Designing a nanobody against the chloroplast ATP synthase epsilon chain

We start with a nanobody modelled against the epsilon chain of chloroplast ATP synthase from Pentapetalae, a group of flowering plants. Its three binding loops and part of its framework lie across a patch of the target's helices, strands and loops. Every structure here is computed, and the effect of each sequence change is inferred from the predicted interface rather than measured.

Here is the target: MTLNLCVLTPNRTVWDSEVKEIILSTNSGQIGVLKNHAPIATALDIGILKIRLTNQQWVTMALMGGFARIGNNEITILVNDAEKSIDIDPQEAQQTLKIAEANLNKAEGKRQTIEANLALRRARTRVETILESINRF

And here is the starting nanobody: EVQLVESGGGLVQAGGSLRLSCAASGSISNIYVTGWYRQAPGKQRVVVASIFDTGYIIYSNSVKGRFTISRDNAKNTVYLQMNSLKPEDTAVYYCWLLLRTEFDYWGQGTQVTVSS

Modelled complex:
């Protein structure tokens, strides 16, 4: 009575196991997936994945956009990048956030502003992934 | 397996100080973060302060400037120095740690009561 979760980036498999539940956080809201969930195919924006393991522990992961397919108790997530919270250096993540904020403030023109906003969203999500992992309830 | 034991709680007048200790025992390796949480009566358990294996520290806004988290890696002990205590700090305080293996552990908690 479990789901099979596979999380892939172009250069590696980040996660491949049976899980009890996932929660995807997207710009349009959260999607909770348990066994026998109806089929879904959706684009993913930058957001947070929470995974409940068979031992009832939670794993928190930053996802940098991509695609998810859910069906037949299989979840395939293909993303540009993914980082587990335990693999994120909190000082580096905070420094990257400060740099991304500064770059947005000095961005000139539409192209630079779009790129700076994307970098900021990625940096914020990395910090939020750490905070979500320590706010356990 | 890891066990966490808190000590140092008690009753104190507003404006006073307490120092909590959390001793970890067992096979302790690959700690990612250790921290203190508190649960006030009728409220959810919330994070108070966290210290990461790198030494990076996060405080909740409600305790910044009043509480200080520190650790002694040789003793596998984490401390919470609580100064300028207020009645709203009354809670059961829990020690928590998360290993890089994704396992986490909780202590049983120690009561802190701040009287006005």
């Amino acid at each position: 009575m479990t789901l099979n979760l596979c999380v892939l980036t172009p250069n590696r498999t980040v996660w491949d196991s049976e899980v009890k539940e996932i929660i995807l956080s997207t710009n349009s809201g959260q999607i909770g997936v348990l066994k026998n969930h109806a089929p879904i195919a959706t684009a993913l924006d930058i957001g947070i994945l929470k995974i409940r393991l068979t031992n009832q522990q939670w794993v928190t992961m930053a996802l940098m956009g991509g695609f998810a397919r859910i069906g037949n108790n299989e979840i395939t997530i293909l993303v540009n990048d993914a980082e587990k919270s335990i693999d994120i250096d909190p000082q580096e993540a905070q420094q990257t956030l400060k740099i991304a904020e500064a770059n947005l403030n000095k961005a000139e023109g539409k192209r630079q502003t779009i790129e700076a906003n994307l970098a900021l969203r990625r940096a914020r999500t990395r910090v939020e992934t750490i905070l979500e992992s320590i706010n356990r309830f | 397996e890891v066990q966490l034991v808190e000590s140092g709680g008690g009753l104190v007048q507003a404006g006073g100080s307490l120092r909590l200790s959390c001793a970890a025992s067992g096979s302790i390796s690959n700690i990612y973060v250790t921290g203190w949480y508190r649960q006030a009566p009728g409220k959810q358990r919330v994070v108070v302060a966290s210290i990461f294996d790198t030494g990076y520290i996060i405080y909740s806004n409600s305790v910044k400037g009043r509480f200080t988290i520190s650790r002694d890696n040789a003793k596998n002990t984490v401390y919470l120095q609580m100064n300028s205590l207020k009645p709203e700090d009354t809670a059961v305080y829990y020690c928590w740690l998360l290993l890089r293996t994704e396992f986490d552990y909780w202590g049983q908690g120690t009561q802190v009561t701040v009287s006005s």

Numbering runs sequentially along each chain, with no antibody scheme applied. In the binder's CDR1, Tyr32 hydrogen bonds to the target's backbone at Ser85 and Ile88 and rests against Ser85 and Ile86, while Val33 touches the target's Ile134. In CDR2, Phe52 lies against the target's Pro90 and Ile130, and Tyr56 against Pro90 and Gln91.

From CDR3, Trp96 meets the target's Ile134 and Arg136, Arg100 bonds to the backbone of Ile86, Glu102 leans on Val59 and Ile86, and Asp104 engages Gln57 and Arg136. The framework's Tyr37 and Arg45 touch the target's Phe137, and Tyr37 also bonds to the backbone of Ile134. We compare each variant with the reference, meaning the best design so far.

We begin with asparagine in place of Trp96, and predicted binding is stronger. The large ring lay against the target's Ile134 and Arg136, whereas the small amide hydrogen bonds to Arg136. The binder's Ile58 now reaches Ile134, although its Arg45 lets go of Phe137. A polar partner may suit the target's arginine better than a bulky one. This variant becomes the reference.

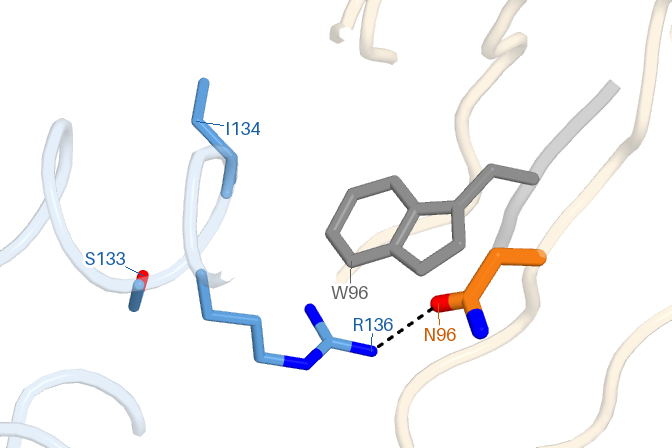
Asparagine in place of Trp96 near the target's Ser133, Ile134 and Arg136, with the old side chain gray, the new one orange and target residues blue. Dashes in these pictures mark polar contacts in a single prediction; the text goes by what most predictions agree on, which may be fewer bonds.

Next come methionine in place of Thr54 and alanine in place of Leu99. Predicted affinity is much lower, and the binder has no reliable placement. Thr54 in CDR2 had no steady contact, and Leu99 in CDR3 only grazed the target's Ile86. These contacts do not explain the loss, and we cannot tell which replacement causes it.

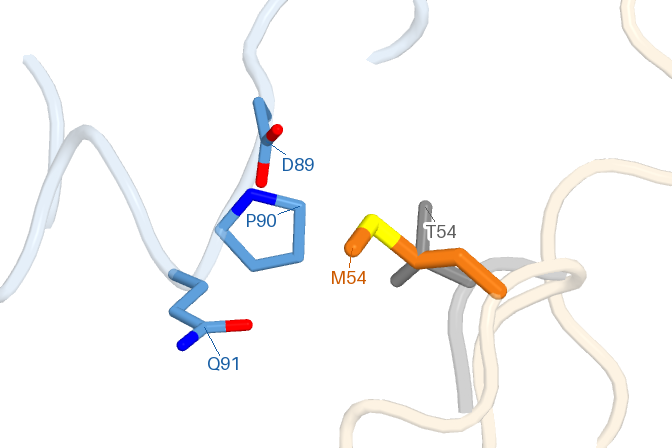
Methionine in place of Thr54, laid onto the reference pose beside the target's Asp89, Pro90 and Gln91.

With tryptophan in place of Phe52 and leucine in place of Tyr56, predicted binding is far weaker. The larger ring at 52 keeps the target's Ile130 but trades Pro90 for Ile134, while the leucine touches Pro90, Gln91 and Gln94. The whole binder shifts. Its Val47 gains contacts with the target's Leu131, Ile134 and Asn135, but its Tyr32 comes away from Ser85 and Ile86. The new contacts seem a poor exchange for the old seating.

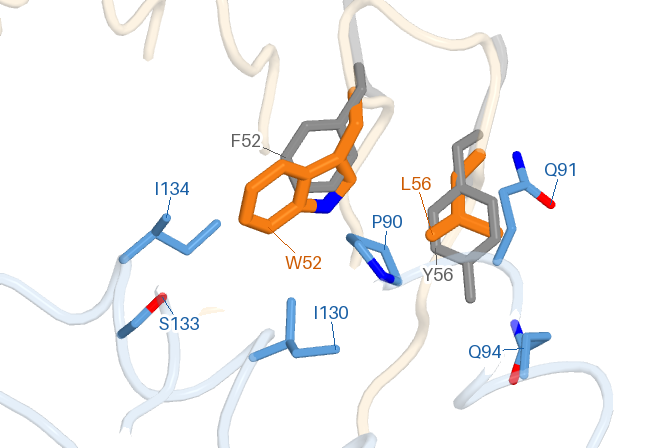
Tryptophan in place of Phe52 and leucine in place of Tyr56 near the target's Pro90, Gln91, Ile130 and Ile134, with the old binder laid onto the new pose.

Now take glutamate in place of Tyr32, together with tyrosine in place of Phe52. The pair is predicted to destabilize the complex severely, leaving no trustworthy pose. Glutamate lacks the ring that rested on the target's Ser85 and Ile86, and cannot donate a hydrogen bond to a backbone carbonyl. Tyrosine adds a hydroxyl near the nonpolar Pro90 and Ile130. Either could be responsible.

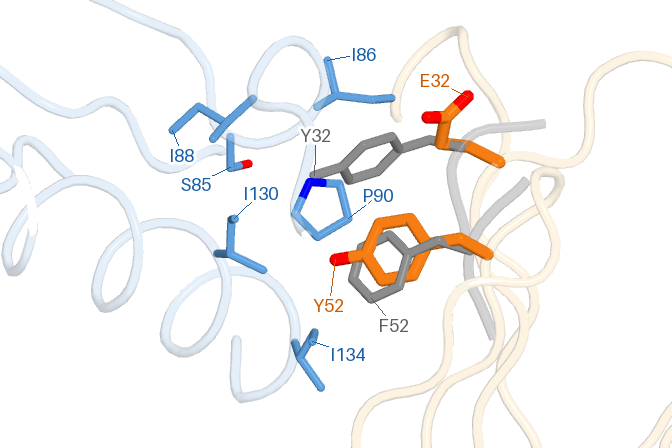
Glutamate in place of Tyr32 and tyrosine in place of Phe52, with the target's Ser85, Ile86, Ile88, Pro90 and Ile130.

Aspartate in place of Ser50, combined with proline in place of Tyr56, is predicted to be very harmful. Again the binder finds no convincing position. Ser50 only brushed the target's Ile134, an unwelcoming neighbour for a charge. Proline removes the ring that covered Pro90 and Gln91 and also constrains the CDR2 backbone. We cannot separate these effects.

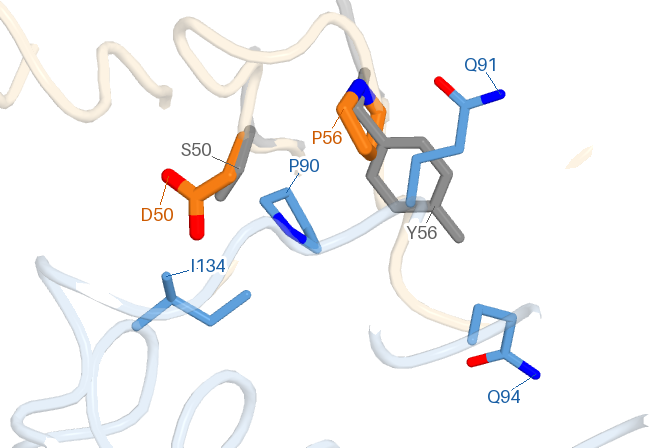
Proline in place of Tyr56 and aspartate in place of Ser50, laid onto the reference pose by the target's Pro90, Gln91 and Ile134.

In CDR3, we try aspartate in place of Glu102 and serine in place of Asp104. Predicted affinity is higher. In the reference, Glu102 forms a salt bridge with the target's Lys84, and the shorter aspartate keeps both that and the contact with Val59. It gives up Ile86, which the binder's Leu98 now covers. Serine loses the salt bridge to Arg136 and holds Gln57 through a backbone hydrogen bond, while the binder's Ile58 eases off Leu131.

Perhaps the smaller side chains let the loop settle more comfortably, but the credit belongs to the pair. Both are carried forward in the new reference.

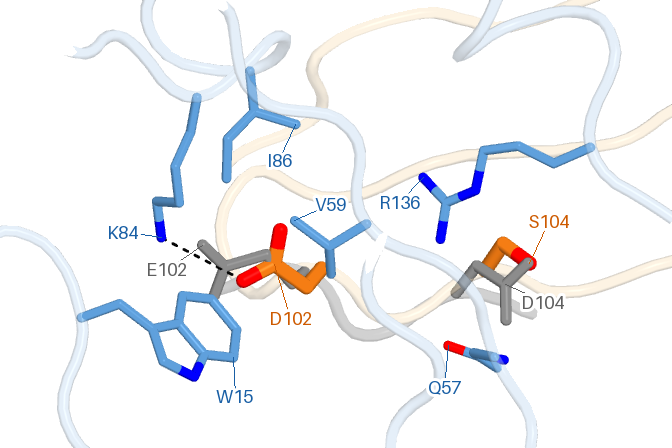
Aspartate in place of Glu102 and serine in place of Asp104, among the target's Gln57, Val59, Lys84, Ile86 and Arg136.

Aspartate in place of Tyr56 makes predicted binding much weaker. The contacts with the target's Pro90 and Gln91 disappear, and the binder adopts a different pose in which the aspartate pairs with Arg69. A small charged group is probably a poor cover for proline, and a salt bridge elsewhere does not make up for it.

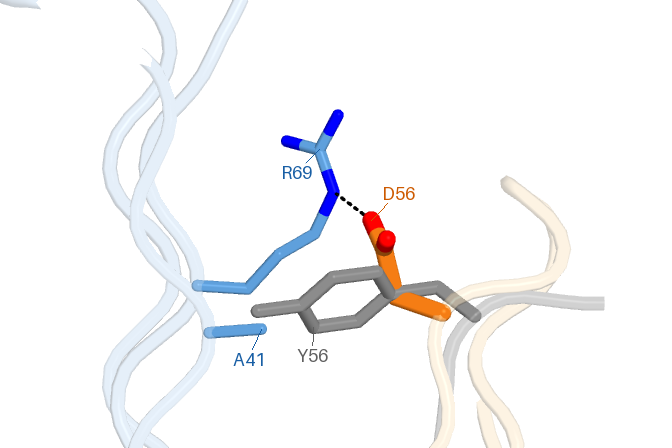
Aspartate in place of Tyr56 near the target's Ala41 and Arg69, with the old binder laid onto the new pose.

When we put isoleucine in place of Ser50, predicted affinity falls sharply. Locally it looks reasonable, since isoleucine presses against the target's Ile134 where serine hardly reached. But the binder's Tyr32 loses its hydrogen bond to Ile88, and its Leu98 leaves Ile86. The added bulk may prop the binder away from those contacts.

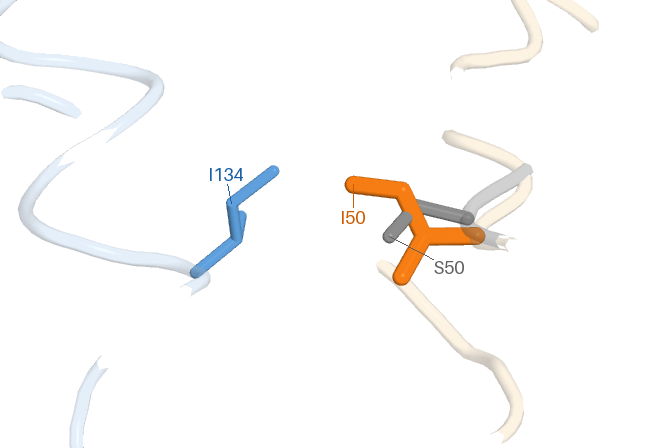
Isoleucine in place of Ser50, beside the target's Ile134.

Methionine in place of Phe52 is predicted to destabilize the complex greatly, and no dependable pose emerges. Phenylalanine spanned the target's Pro90 and Ile130. Methionine is hydrophobic too, but slender and flexible, so this spot appears to need the shape of a flat, rigid ring.

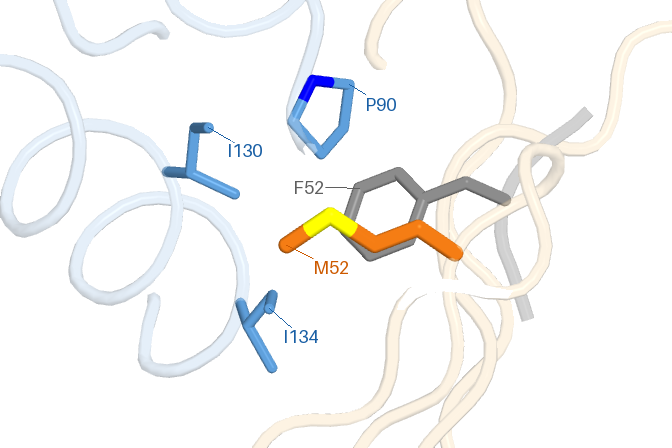
Methionine in place of Phe52, with the target's Pro90, Ile130 and Ile134.

Here is leucine in place of Tyr56, this time alone. Predicted binding is weaker. Leucine still reaches the target's Pro90 but loses Gln91. The penalty is milder than with aspartate, which suggests that a nonpolar side chain does part of the job and the broad aromatic ring does more.

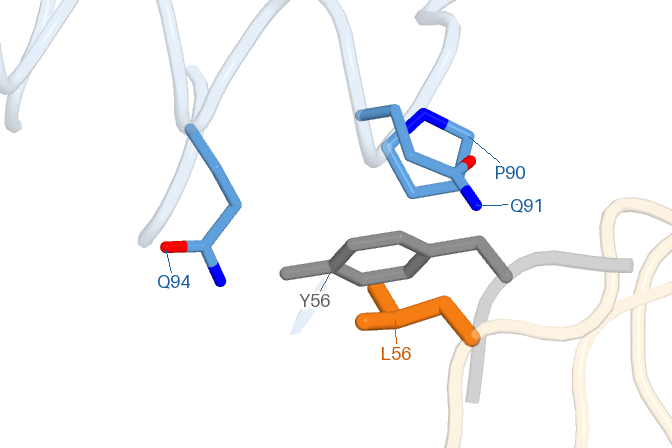
Leucine in place of Tyr56, near the target's Pro90, Gln91 and Gln94.

A variant with leucine in place of Tyr32 and glycine in place of Arg100 has far lower predicted affinity, and its placement is uncertain. Both original residues hydrogen bonded to the target's backbone, at Ser85 and Ile88 for the tyrosine and Ile86 for the arginine. Neither replacement has a side chain that can do this, though the pair cannot tell us the share of each.

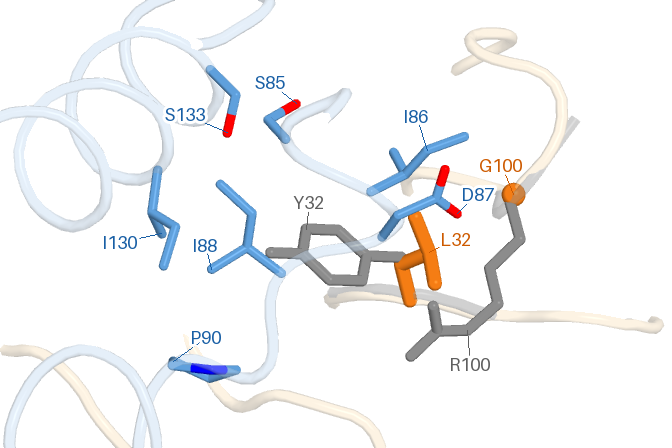
Leucine in place of Tyr32 and glycine in place of Arg100, laid onto the reference pose along the target's Ser85, Ile86 and Ile88.

Leucine in place of Val33, in CDR1, is predicted to be harmless, though it brings no gain. Valine sat against the target's Ile134, and leucine only skims it, while the binder's Val47 picks up a contact there. One hydrophobic contact may simply stand in for another. We keep the reference.

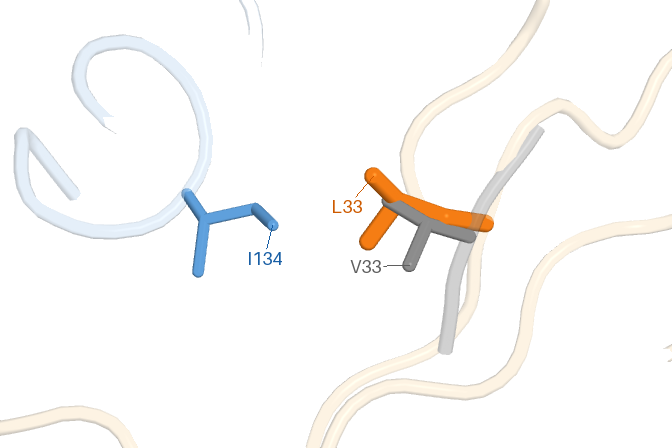
Leucine in place of Val33, next to the target's Ile134.

With glycine in place of Phe103, predicted binding is dramatically weaker and the pose becomes unreliable. This CDR3 residue had only glancing contact with the target's Asn55 and Gln57, too little to explain the result. The ring may support the loop itself, which glycine would leave more flexible.

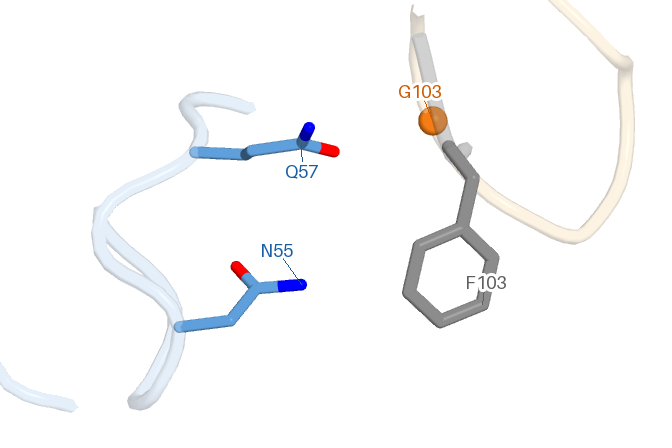
Glycine in place of Phe103, laid onto the reference pose near the target's Asn55 and Gln57.

Valine in place of Ile58 and asparagine in place of Phe103 are together predicted to be highly harmful. There is no credible pose to inspect. Ile58 was only lightly in touch with the target's Leu131, as was Phe103 with Asn55 and Gln57. Losing hydrophobic bulk at 103 would fit the glycine result, but the valine may contribute too.

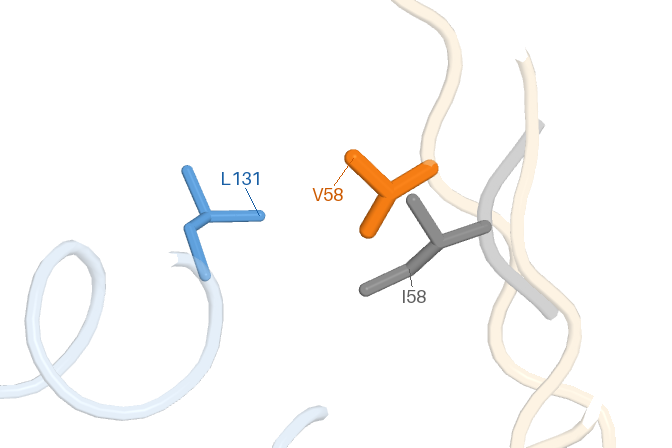
Valine in place of Ile58, beside the target's Leu131.

Also in CDR3, lysine in place of Thr101 lowers predicted affinity. Threonine just brushed the target's Ile86, lysine makes no lasting contact, and the binder's Ser104 gains a hydrogen bond to Gln57. These small changes offer no clear reason for the decline.

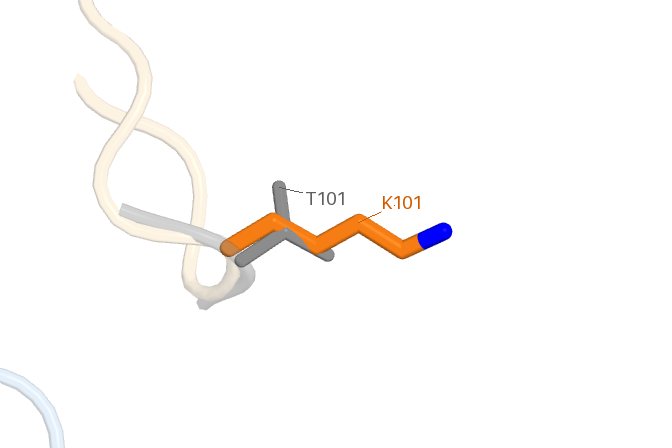
Lysine in place of Thr101, with no target residue close enough to be drawn.

Leucine in place of Tyr32, now without a partner, leaves predicted binding far weaker. The hydrogen bonds to the target's Ser85 and Ile88 are gone, and the binder takes a different pose with leucine against Pro90. So losing this tyrosine is enough for a large penalty. Its ring and hydroxyl probably help fix the binder's orientation.

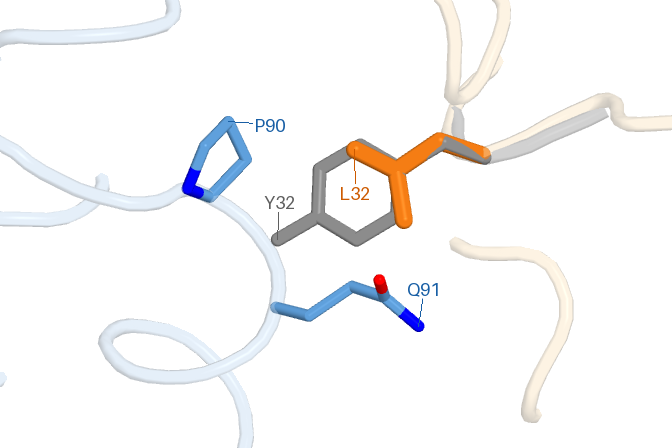
Leucine in place of Tyr32 near the target's Pro90 and Gln91, with the old binder laid onto the new pose.

For leucine in place of Phe103, predicted affinity is essentially unchanged. Leucine skims the target's Asn55 and Gln57 just as phenylalanine did. Set beside the glycine and asparagine variants, this suggests that the position needs hydrophobic bulk but not necessarily a ring. The reference stays.

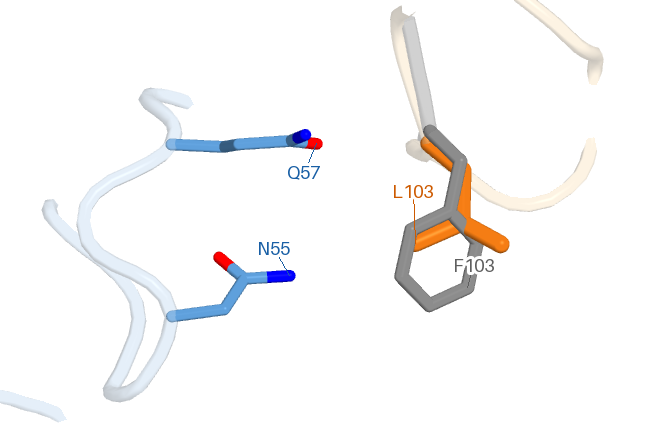
Leucine in place of Phe103, near the target's Asn55 and Gln57.

Back in CDR2, lysine in place of Thr54 is predicted to stabilize the complex. Threonine lay at the fringe of the target's Pro90, and lysine lightly touches Asp89 instead. Opposite charges could attract here, but no salt bridge appears, so that explanation is tentative. This variant becomes the reference.

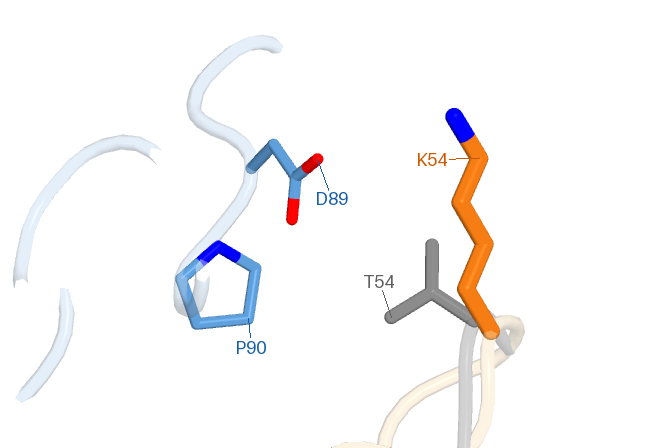
Lysine in place of Thr54, by the target's Asp89 and Pro90.

That makes it the best design overall, carrying Lys54, Asn96, Asp102 and Ser104. Its interface is modelled with confidence, and its predicted binding is much stronger than that of the starting nanobody.

Here is its sequence: EVQLVESGGGLVQAGGSLRLSCAASGSISNIYVTGWYRQAPGKQRVVVASIFDKGYIIYSNSVKGRFTISRDNAKNTVYLQMNSLKPEDTAVYYCNLLLRTDFSYWGQGTQVTVSS

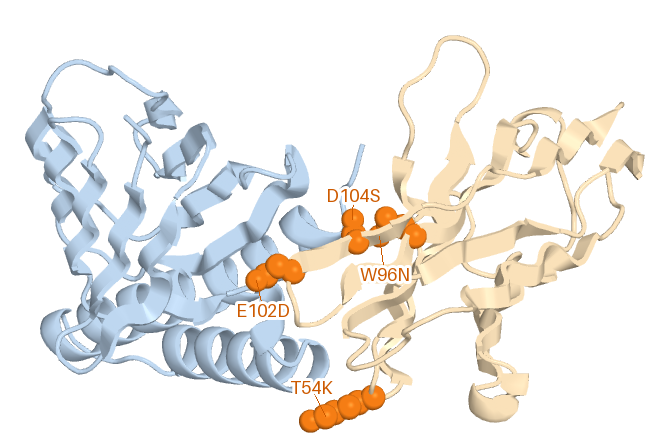
The whole final complex, with the target pale blue, the binder pale orange and the side chains that differ from the start as orange spheres.

So what does this target want? The predictions favor a binder with tyrosine at 32, bonding to the target's backbone at Ser85 and Ile88, and with phenylalanine at 52 and tyrosine at 56 covering Pro90 and its neighbours. The best design also keeps Arg100 and Leu98 on the target's Ile86, and Val33, Tyr37 and Ile58 around Ile134.

In CDR3, the predictions favor a small polar residue at 96 by the target's Arg136, aspartate at 102 facing Lys84 together with serine at 104 by Gln57, and a sizeable hydrophobic residue at 103. In CDR2, they favor lysine at 54 near the target's Asp89. They argue against giving up the rings at 32, 52 and 56, adding bulk at 50, placing lysine at 101 or stripping 103 down to glycine. In these models, a new contact is seldom worth having if it unseats the binder from the target's stretch between Ser85 and Gln91.